# Reading a nanobody interface on an MmcQ/YjbR family protein

The starting design is a 120-residue nanobody modelled against an MmcQ/YjbR family DNA-binding protein from the Terrabacteria group.

Target: MVTVEDVREVARRLPRTTEHLIHDRVKFRVGKIVYVAFSRDEETMGFAFPREEREALVASQPTVFHLPGATDLRFAWAQAWLATLDHRQMHELVTDAWRMVVPKRVSAAHVAALPDP

Starting binder: QLQLQESGPGLVKPSETLSLTCTVSGGSSDLGFGVWGWIRQPPGKGLEWIGHIFAGANTKYNPSLENRVTISVDTSKNQFSLKLSSVTAADTAVYYCARLRLIGRRIHHRGQGTLVTVSS

This is the structural model for those sequences.
Amino acid sequence: MVTVEDVREVARRLPRTTEHLIHDRVKFRVGKIVYVAFSRDEETMGFAFPREEREALVASQPTVFHLPGATDLRFAWAQAWLATLDHRQMHELVTDAWRMVVPKRVSAAHVAALPDP
Amino acid sequence: QLQLQESGPGLVKPSETLSLTCTVSGGSSDLGFGVWGWIRQPPGKGLEWIGHIFAGANTKYNPSLENRVTISVDTSKNQFSLKLSSVTAADTAVYYCARLRLIGRRIHHRGQGTLVTVSS
Repeated sequence: MVTVEDVREVARRLPRTTEHLIHDRVKFRVGKIVYVAFSRDEETMGFAFPREEREALVASQPTVFHLPGATDLRFAWAQAWLATLDHRQMHELVTDAWRMVVPKRVSAAHVAALPDP
Repeated sequence: QLQLQESGPGLVKPSETLSLTCTVSGGSSDLGFGVWGWIRQPPGKGLEWIGHIFAGANTKYNPSLENRVTISVDTSKNQFSLKLSSVTAADTAVYYCARLRLIGRRIHHRGQGTLVTVSS
């Protein structure tokens, strides 16, 4: 089981990340680009993820992952239930969502410095 | 920490099938999550991606090899495998198993590699 605080601890170490509270939803951004967002009830975490691969992600662990709602299907986005997400999965998903939204030079330098997950 | 270890015969005869197994252990070792792949380096050449499997089910192969290659997973043994059929001397290489990044498919972690020589 993962909490919003667990995700915050990972995100606050990622360069150029800012935290925002918007209509009672915690969001993590690089500039104006959101790469992680929580539902108001904090039961789900949305994260940047390639559209072409998210159905395979969901099929692999359908008790953990799900597609976003219809209005968000056009975005590179997937969702997870925090209750079933484990900490190692969360760490990798949050880091890689951040990698989608920062310049390649920034992500390459940071990833090389991280301990092996 | 994550460990990947290649195993299999180091010598394969032409026209036969090259068969390798990667045993995965340590942290982040769940084959039901992530991208797991095979890469090779022929003598004097760069790395060549062979293929990968995403989340235990979704395979993608290098188009130049796709008619000869199969990657499979055995979750009960925490292993994934490579089979490359109809080998020739051109398939002589160091073969690596690897965990790839979810985004971009770059090598996250790889094994030591194992030399496979195709020779009569």

Numbering runs sequentially along each chain, not by an antibody scheme. All structures and outcomes here are computed predictions, untested by experiment.

The binder sits on a mostly helical surface. In CDR1, F33 rests against target F65, Q89 and L93. In CDR2, F54 covers target F49, A56 and L57. CDR3 places L102 and I103 around target D96 and pairs its own R99 with target E92, while binder R101 and R106 lie near the like-charged target R99. This design is the first baseline.

## Design 1: G32->D and I103->G

What follows from adding an acid to CDR1 and removing a CDR3 side chain?

Prediction: The pair underperforms in silico. Binder G32 only grazes target S60 and Q61, whereas I103 packs against target P50, D96 and M100. The mutant cannot be placed reliably. Lost isoleucine packing is a plausible cause, but neither mutation is isolated.

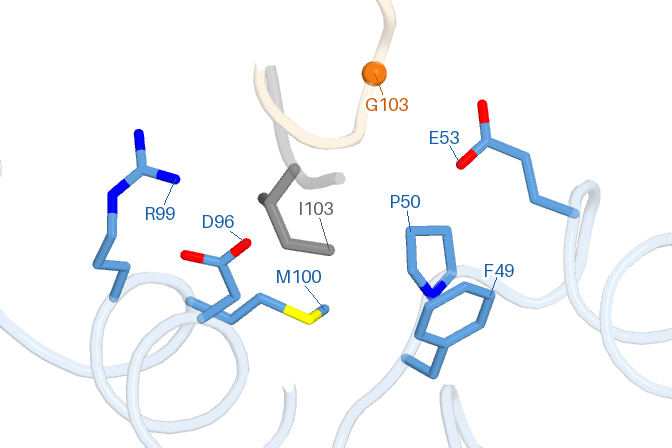
I103->G, laid onto the baseline pose near target F49, P50, D96 and M100, with the old side chain gray, the new orange and target residues blue. Here and below, any dashes link polar atoms that lie close in one sampled model; the discussion ignores those that don't recur across predictions.

## Design 2: G32->L

Does a leucine at this CDR1 position matter?

Prediction: G32->L performs about like the baseline, which stays. A glancing contact becomes a backbone hydrogen bond to target S60. Possibly offsetting this, binder I103 loses its backbone bond to target R99, and binder H108 leaves target P117.

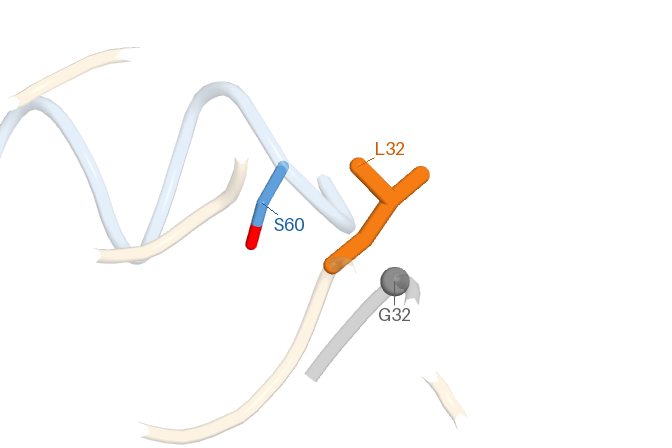
G32->L beside target S60.

## Design 3: L102->H

How does histidine compare with leucine in CDR3?

Prediction: By the model, L102->H is far less likely to bind. Leucine lies against target E92, L93 and D96, with a backbone hydrogen bond to D96; histidine yields no dependable pose. A flat, polar ring may fit this spot poorly.

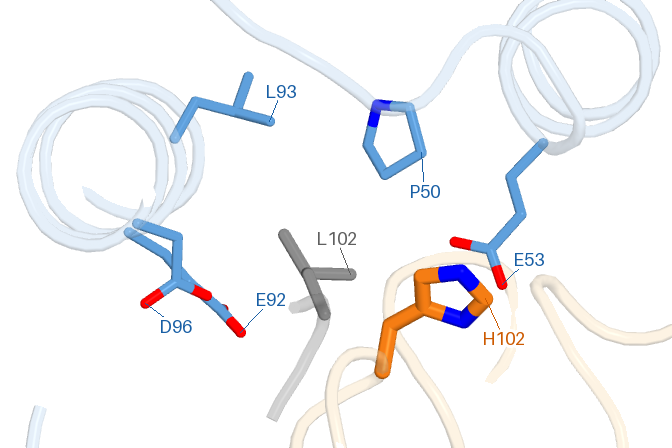
L102->H, laid onto the baseline pose near target E92, L93 and D96.

## Design 4: A57->R and R106->E

What if CDR2 gains an arginine while a CDR3 charge is reversed?

Prediction: This design outperforms the start in silico and becomes the baseline. Binder A57 has no steady contact, but R57 reaches target A56 and A59. Binder E106 replaces a like-charge encounter with a salt bridge to target R99, and binder N58 gains a hydrogen bond to target E53. Turning repulsion into attraction probably helps, though either mutation could contribute.

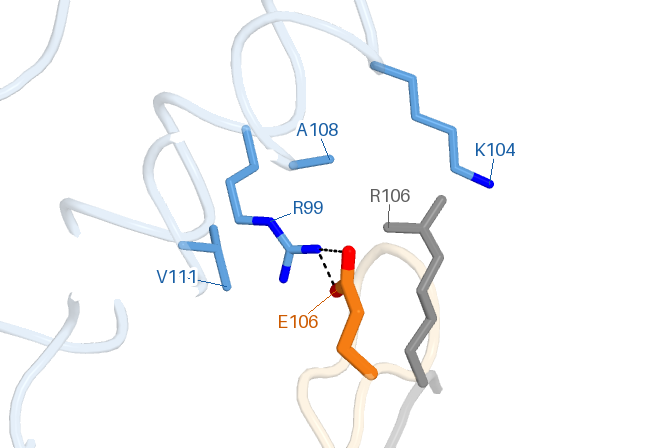
R106->E with target R99, K104, A108 and V111.

## Design 5: R101->D and L102->I

What comes of reversing another CDR3 charge and reshaping its neighbour?

Prediction: The pair is about as likely to bind, by the model, and is not kept. Position 101 trades a like charge near target R99 for one near target D96, perhaps just relocating the repulsion. Binder L102 now rests on target F49 and P50; I102 keeps both and adds packing and a backbone bond to target D96. The pose shifts, and binder I103 loses its bond to target R99.

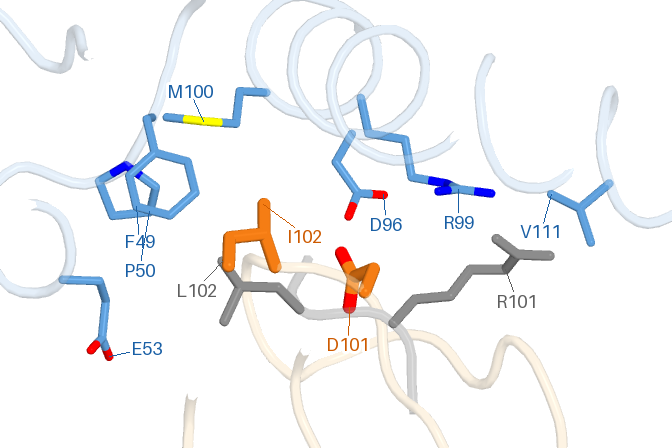
R101->D and L102->I among target F49, P50, D96 and R99.

## Design 6: S28->R and R99->Q

Suppose CDR1 gains an arginine and CDR3 gives one up?

Prediction: The result is level in silico, so the baseline stands. Binder S28 touches target R88 and P117; R28 keeps the former and forms a salt bridge with target D86. Binder Q99 avoids the like charge of target R88, but has a hydrogen bond to target E92 in place of a salt bridge. These changes may cancel.

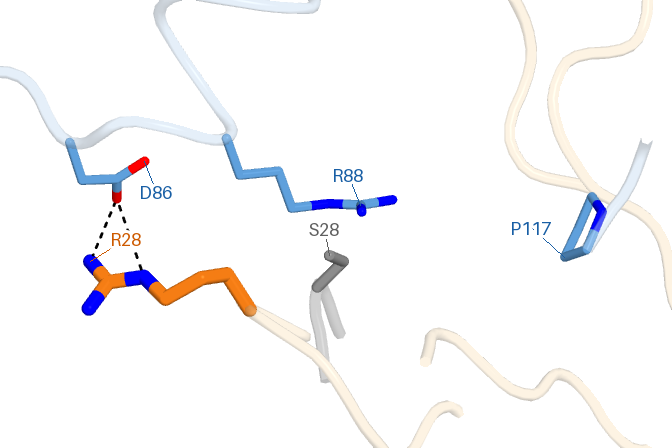
S28->R with target D86, R88 and P117.

## Design 7: F33->H and I103->Y

How do polar rings fare in CDR1 and CDR3?

Prediction: Together they make binding less likely, by the model. Binder F33 spans target L57, F65, R88, Q89, E92 and L93, while H33 meets only target Q61. Binder Y103 keeps packing against target R99 and M100 but loses target P50 and the backbone bond, and the pose moves. Either mutation could be responsible.

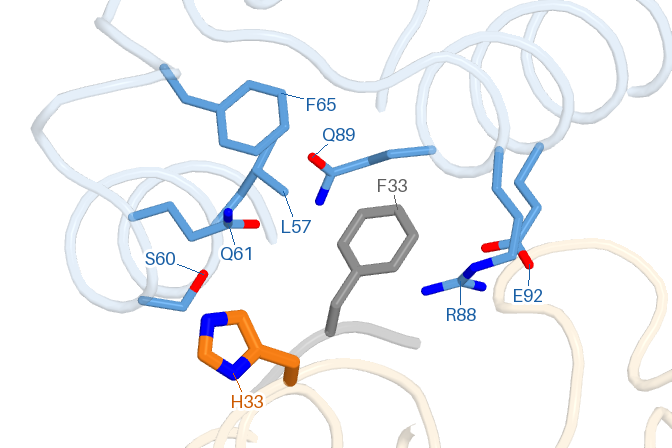
F33->H near target L57, Q61, F65 and Q89.

## Design 8: F33->I

What does a branched aliphatic side chain do at binder position 33?

Prediction: F33->I outperforms the baseline in silico and is carried forward. Isoleucine exchanges the ring's broad contacts for target Q61 alone. Elsewhere, binder A55 settles on target A56, and binder K60 and R101 form salt bridges with target E52 and D96, respectively. The benefit may therefore come from how the rest of the binder sits.

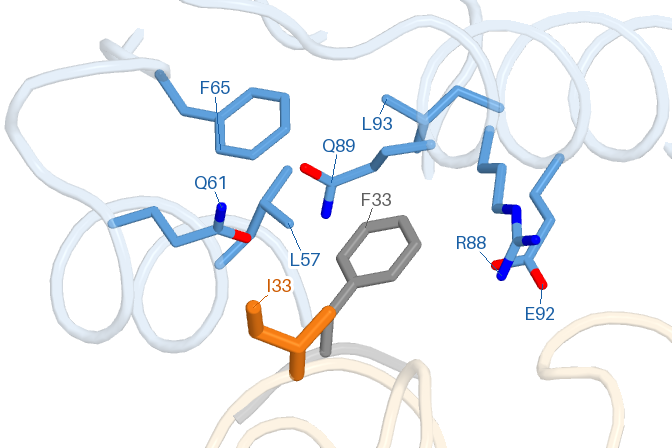
F33->I near target L57, Q61, F65 and L93.

## Design 9: A55->D

What is the effect of an acid at this CDR2 contact?

Prediction: A55->D underperforms by a wide margin in silico. Alanine fits against target A56, whereas the aspartate mutant has no reliable placement. A larger, charged group probably suits this close, nonpolar contact poorly.

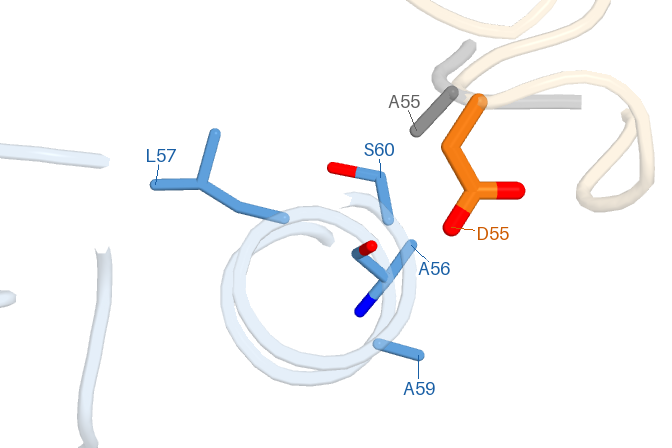
A55->D with target A56, L57, A59 and S60.

## Design 10: R57->F

How does an aromatic ring compare with the CDR2 arginine?

Prediction: Binding is far less likely with R57->F, by the model. Both side chains contact target A56 and A59, but binder N58 loses its hydrogen bond to the backbone of target E52. The rigid ring may disturb its neighbour, although the contacts hardly explain so large a drop.

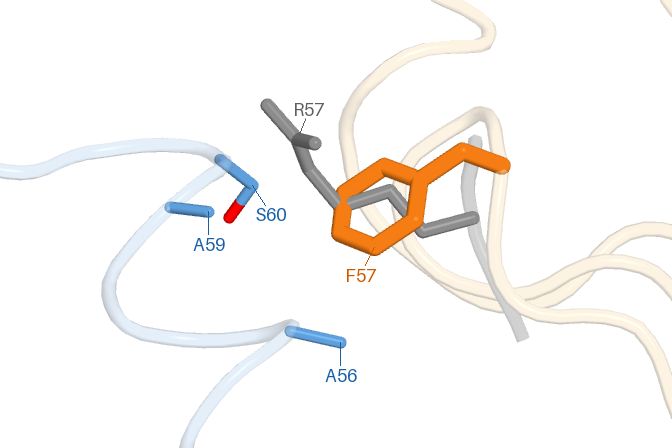
R57->F beside target A56, A59 and S60.

## Design 11: G32->N and I103->L

What happens with an amide in CDR1 and an isomer swap in CDR3?

Prediction: The pair roughly matches the baseline in silico and is not retained. Binder N32 turns a faint contact with target S60 into a backbone hydrogen bond. Binder L103 still meets target D96, R99 and M100, but gives up target P50 and the backbone bond. The gain may balance the losses.

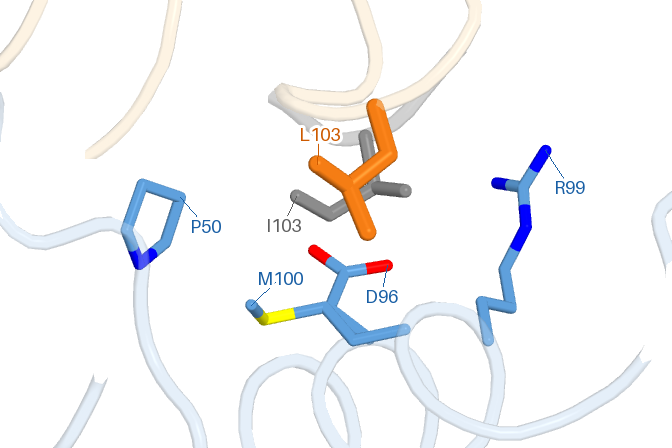
I103->L with target P50, D96, R99 and M100.

## Design 12: L102->Y

How does CDR3 respond to a tyrosine?

Prediction: L102->Y greatly underperforms in silico. Leucine here contacts target F49, P50 and E53; tyrosine meets target F49, E92, L93 and D96, with a backbone bond to the last. The pose shifts, and CDR2 loses contacts with target A56 and E52. Accommodating the ring seems to come at CDR2's expense.

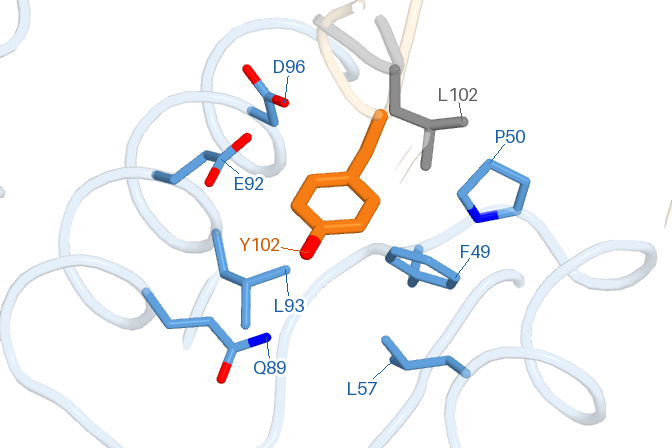
L102->Y among target F49, P50, E92, L93 and D96.

## Design 13: A55->H

What if histidine takes the place of this CDR2 alanine?

Prediction: The model makes A55->H much less likely to bind. Alanine's contact with target A56 gives way to an uncertain pose. Since aspartate behaves similarly, the site probably has little tolerance for added size or polarity.

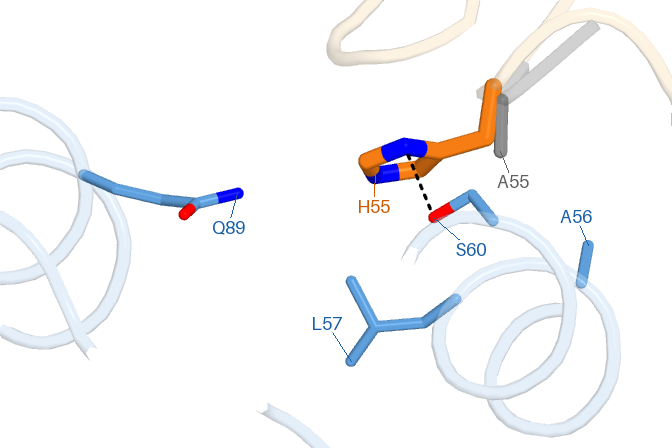
A55->H near target A56, L57, S60 and Q89.

## Design 14: N58->F

What follows from exchanging a CDR2 amide for a hydrophobic ring?

Prediction: In silico, N58->F underperforms sharply. Asparagine hydrogen-bonds to target E53 and the backbone of target E52. Phenylalanine's ring can do neither and lies on target A56 and A59, while binder F54 loses target F49 and E53. The new packing apparently cannot replace these interactions.

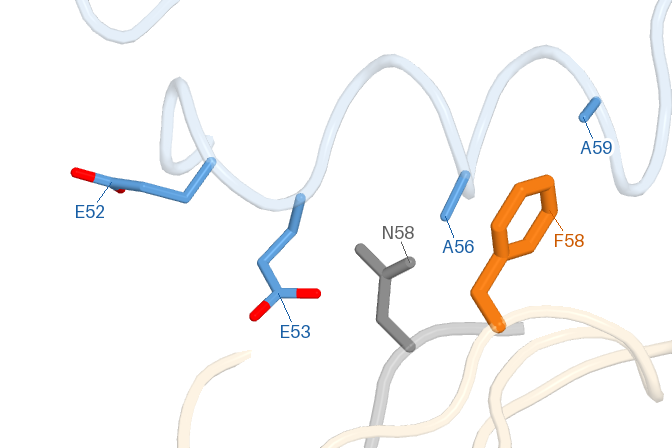
N58->F with target E52, E53, A56 and A59.

## Design 15: R57->I and I103->L

How do aliphatic substitutions in CDR2 and CDR3 combine?

Prediction: This pair is far less likely to bind, by the model. In the baseline, R57 contacts target A56 and A59, and I103 contacts target P50, D96, R99 and M100. The mutant has no trustworthy pose, so contacts cannot identify the cause. I103->L is tolerated alongside G32->N, which suggests that context matters.

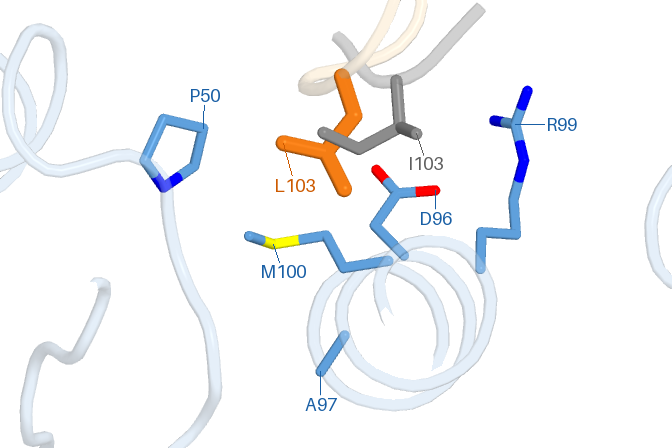
I103->L near target P50, D96, A97, R99 and M100.

## Design 16: G32->L and R57->I

What about aliphatic substitutions in CDR1 and CDR2?

Prediction: The combination outperforms the baseline in silico and replaces it. Locally little changes: binder L32 brushes target S60 as glycine does, and I57 keeps target A56 and A59. Binder R105 gains a salt bridge with target E53, and binder R101 and H109 reach target V111 and P117, respectively, while binder K60 and R101 lose salt bridges. This redistribution may underlie the gain, but neither mutation can take sole credit.

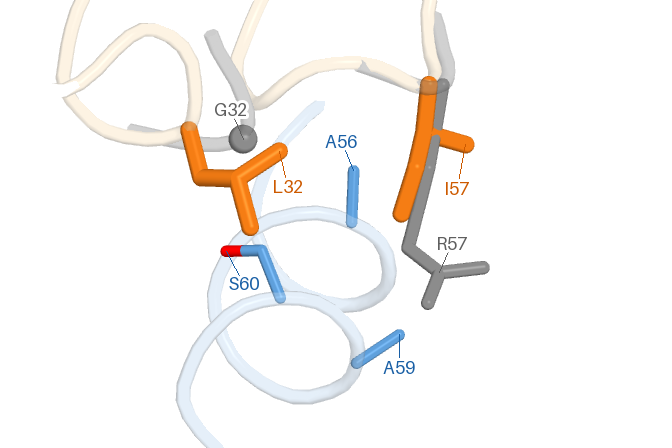
G32->L and R57->I with target A56, A59 and S60.

## Design 17: I103->V

Does shortening this CDR3 side chain by one carbon matter?

Prediction: I103->V underperforms heavily in silico. Valine retains target R99 and M100 and the backbone bond, but loses target P50 and D96. Target E53 also switches its salt bridge from binder R105 to K60. Isoleucine's extra reach appears important.

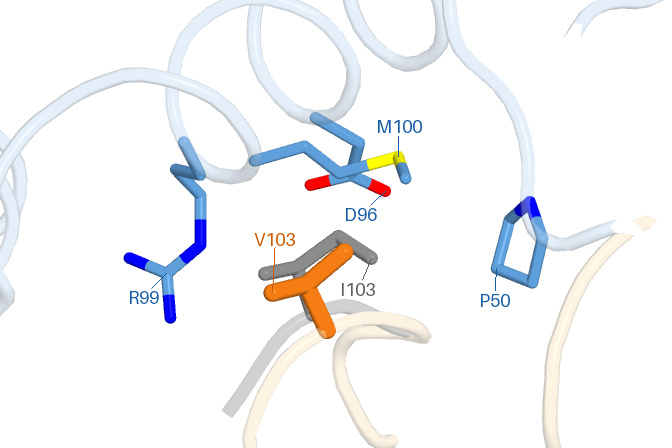
I103->V with target P50, D96, R99 and M100.

## Design 18: R101->F

What does an uncharged ring do at this CDR3 position?

Prediction: By the model, R101->F makes binding far less likely. Arginine touches target V111 despite lying near target R99, while the mutant cannot be positioned with confidence. Aspartate is tolerated here alongside L102->I, so the site may prefer a polar residue to a bulky hydrophobic ring.

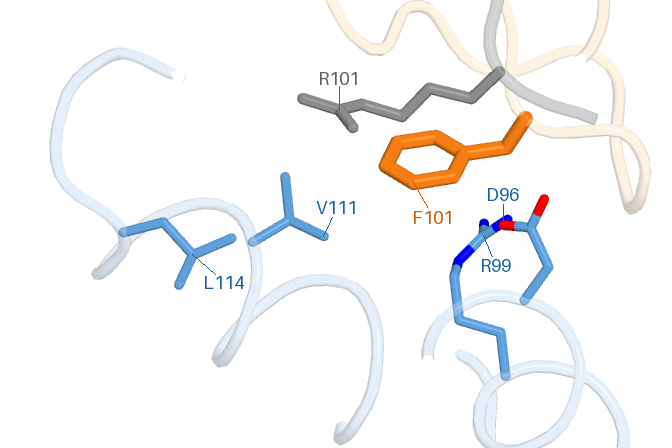
R101->F near target D96, R99, V111 and L114.

## The resulting binder

Design 16 is the best overall and far outperforms the start in silico, with a confidently predicted interface. It carries G32->L, F33->I, A57->I and R106->E.

Final binder: QLQLQESGPGLVKPSETLSLTCTVSGGSSDLLIGVWGWIRQPPGKGLEWIGHIFAGINTKYNPSLENRVTISVDTSKNQFSLKLSSVTAADTAVYYCARLRLIGREIHHRGQGTLVTVSS

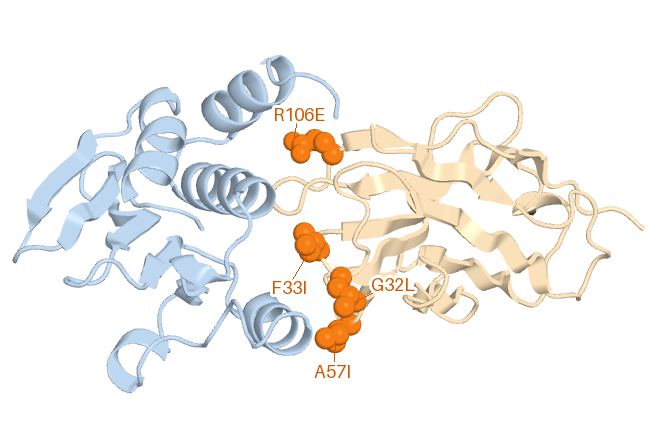
The final complex, with the target pale blue, the binder pale orange and side chains that differ from the start as orange spheres.

## What this target wants from a binder

The predictions favor a close fit of CDR2 against the helix around target A56. That means aromatic packing from binder F54, a small alanine at 55, and asparagine at 58 to hydrogen-bond with target E52 and E53. Binder position 57 accepts arginine or, depending on accompanying mutations, isoleucine. In CDR1, isoleucine is preferred to phenylalanine at 33, while 32 tolerates some variety.

In CDR3, they favor an aliphatic residue at 102 against target F49, and isoleucine at 103 spanning target P50, D96, R99 and M100. Complementary charges surround this core: binder E106 with target R99, binder R99 with target E92, and binder R105 with target E53.

On the binder, the predictions argue against rings at 57, 58, 101 and 102, larger polar residues at 55, and a shorter side chain at 103.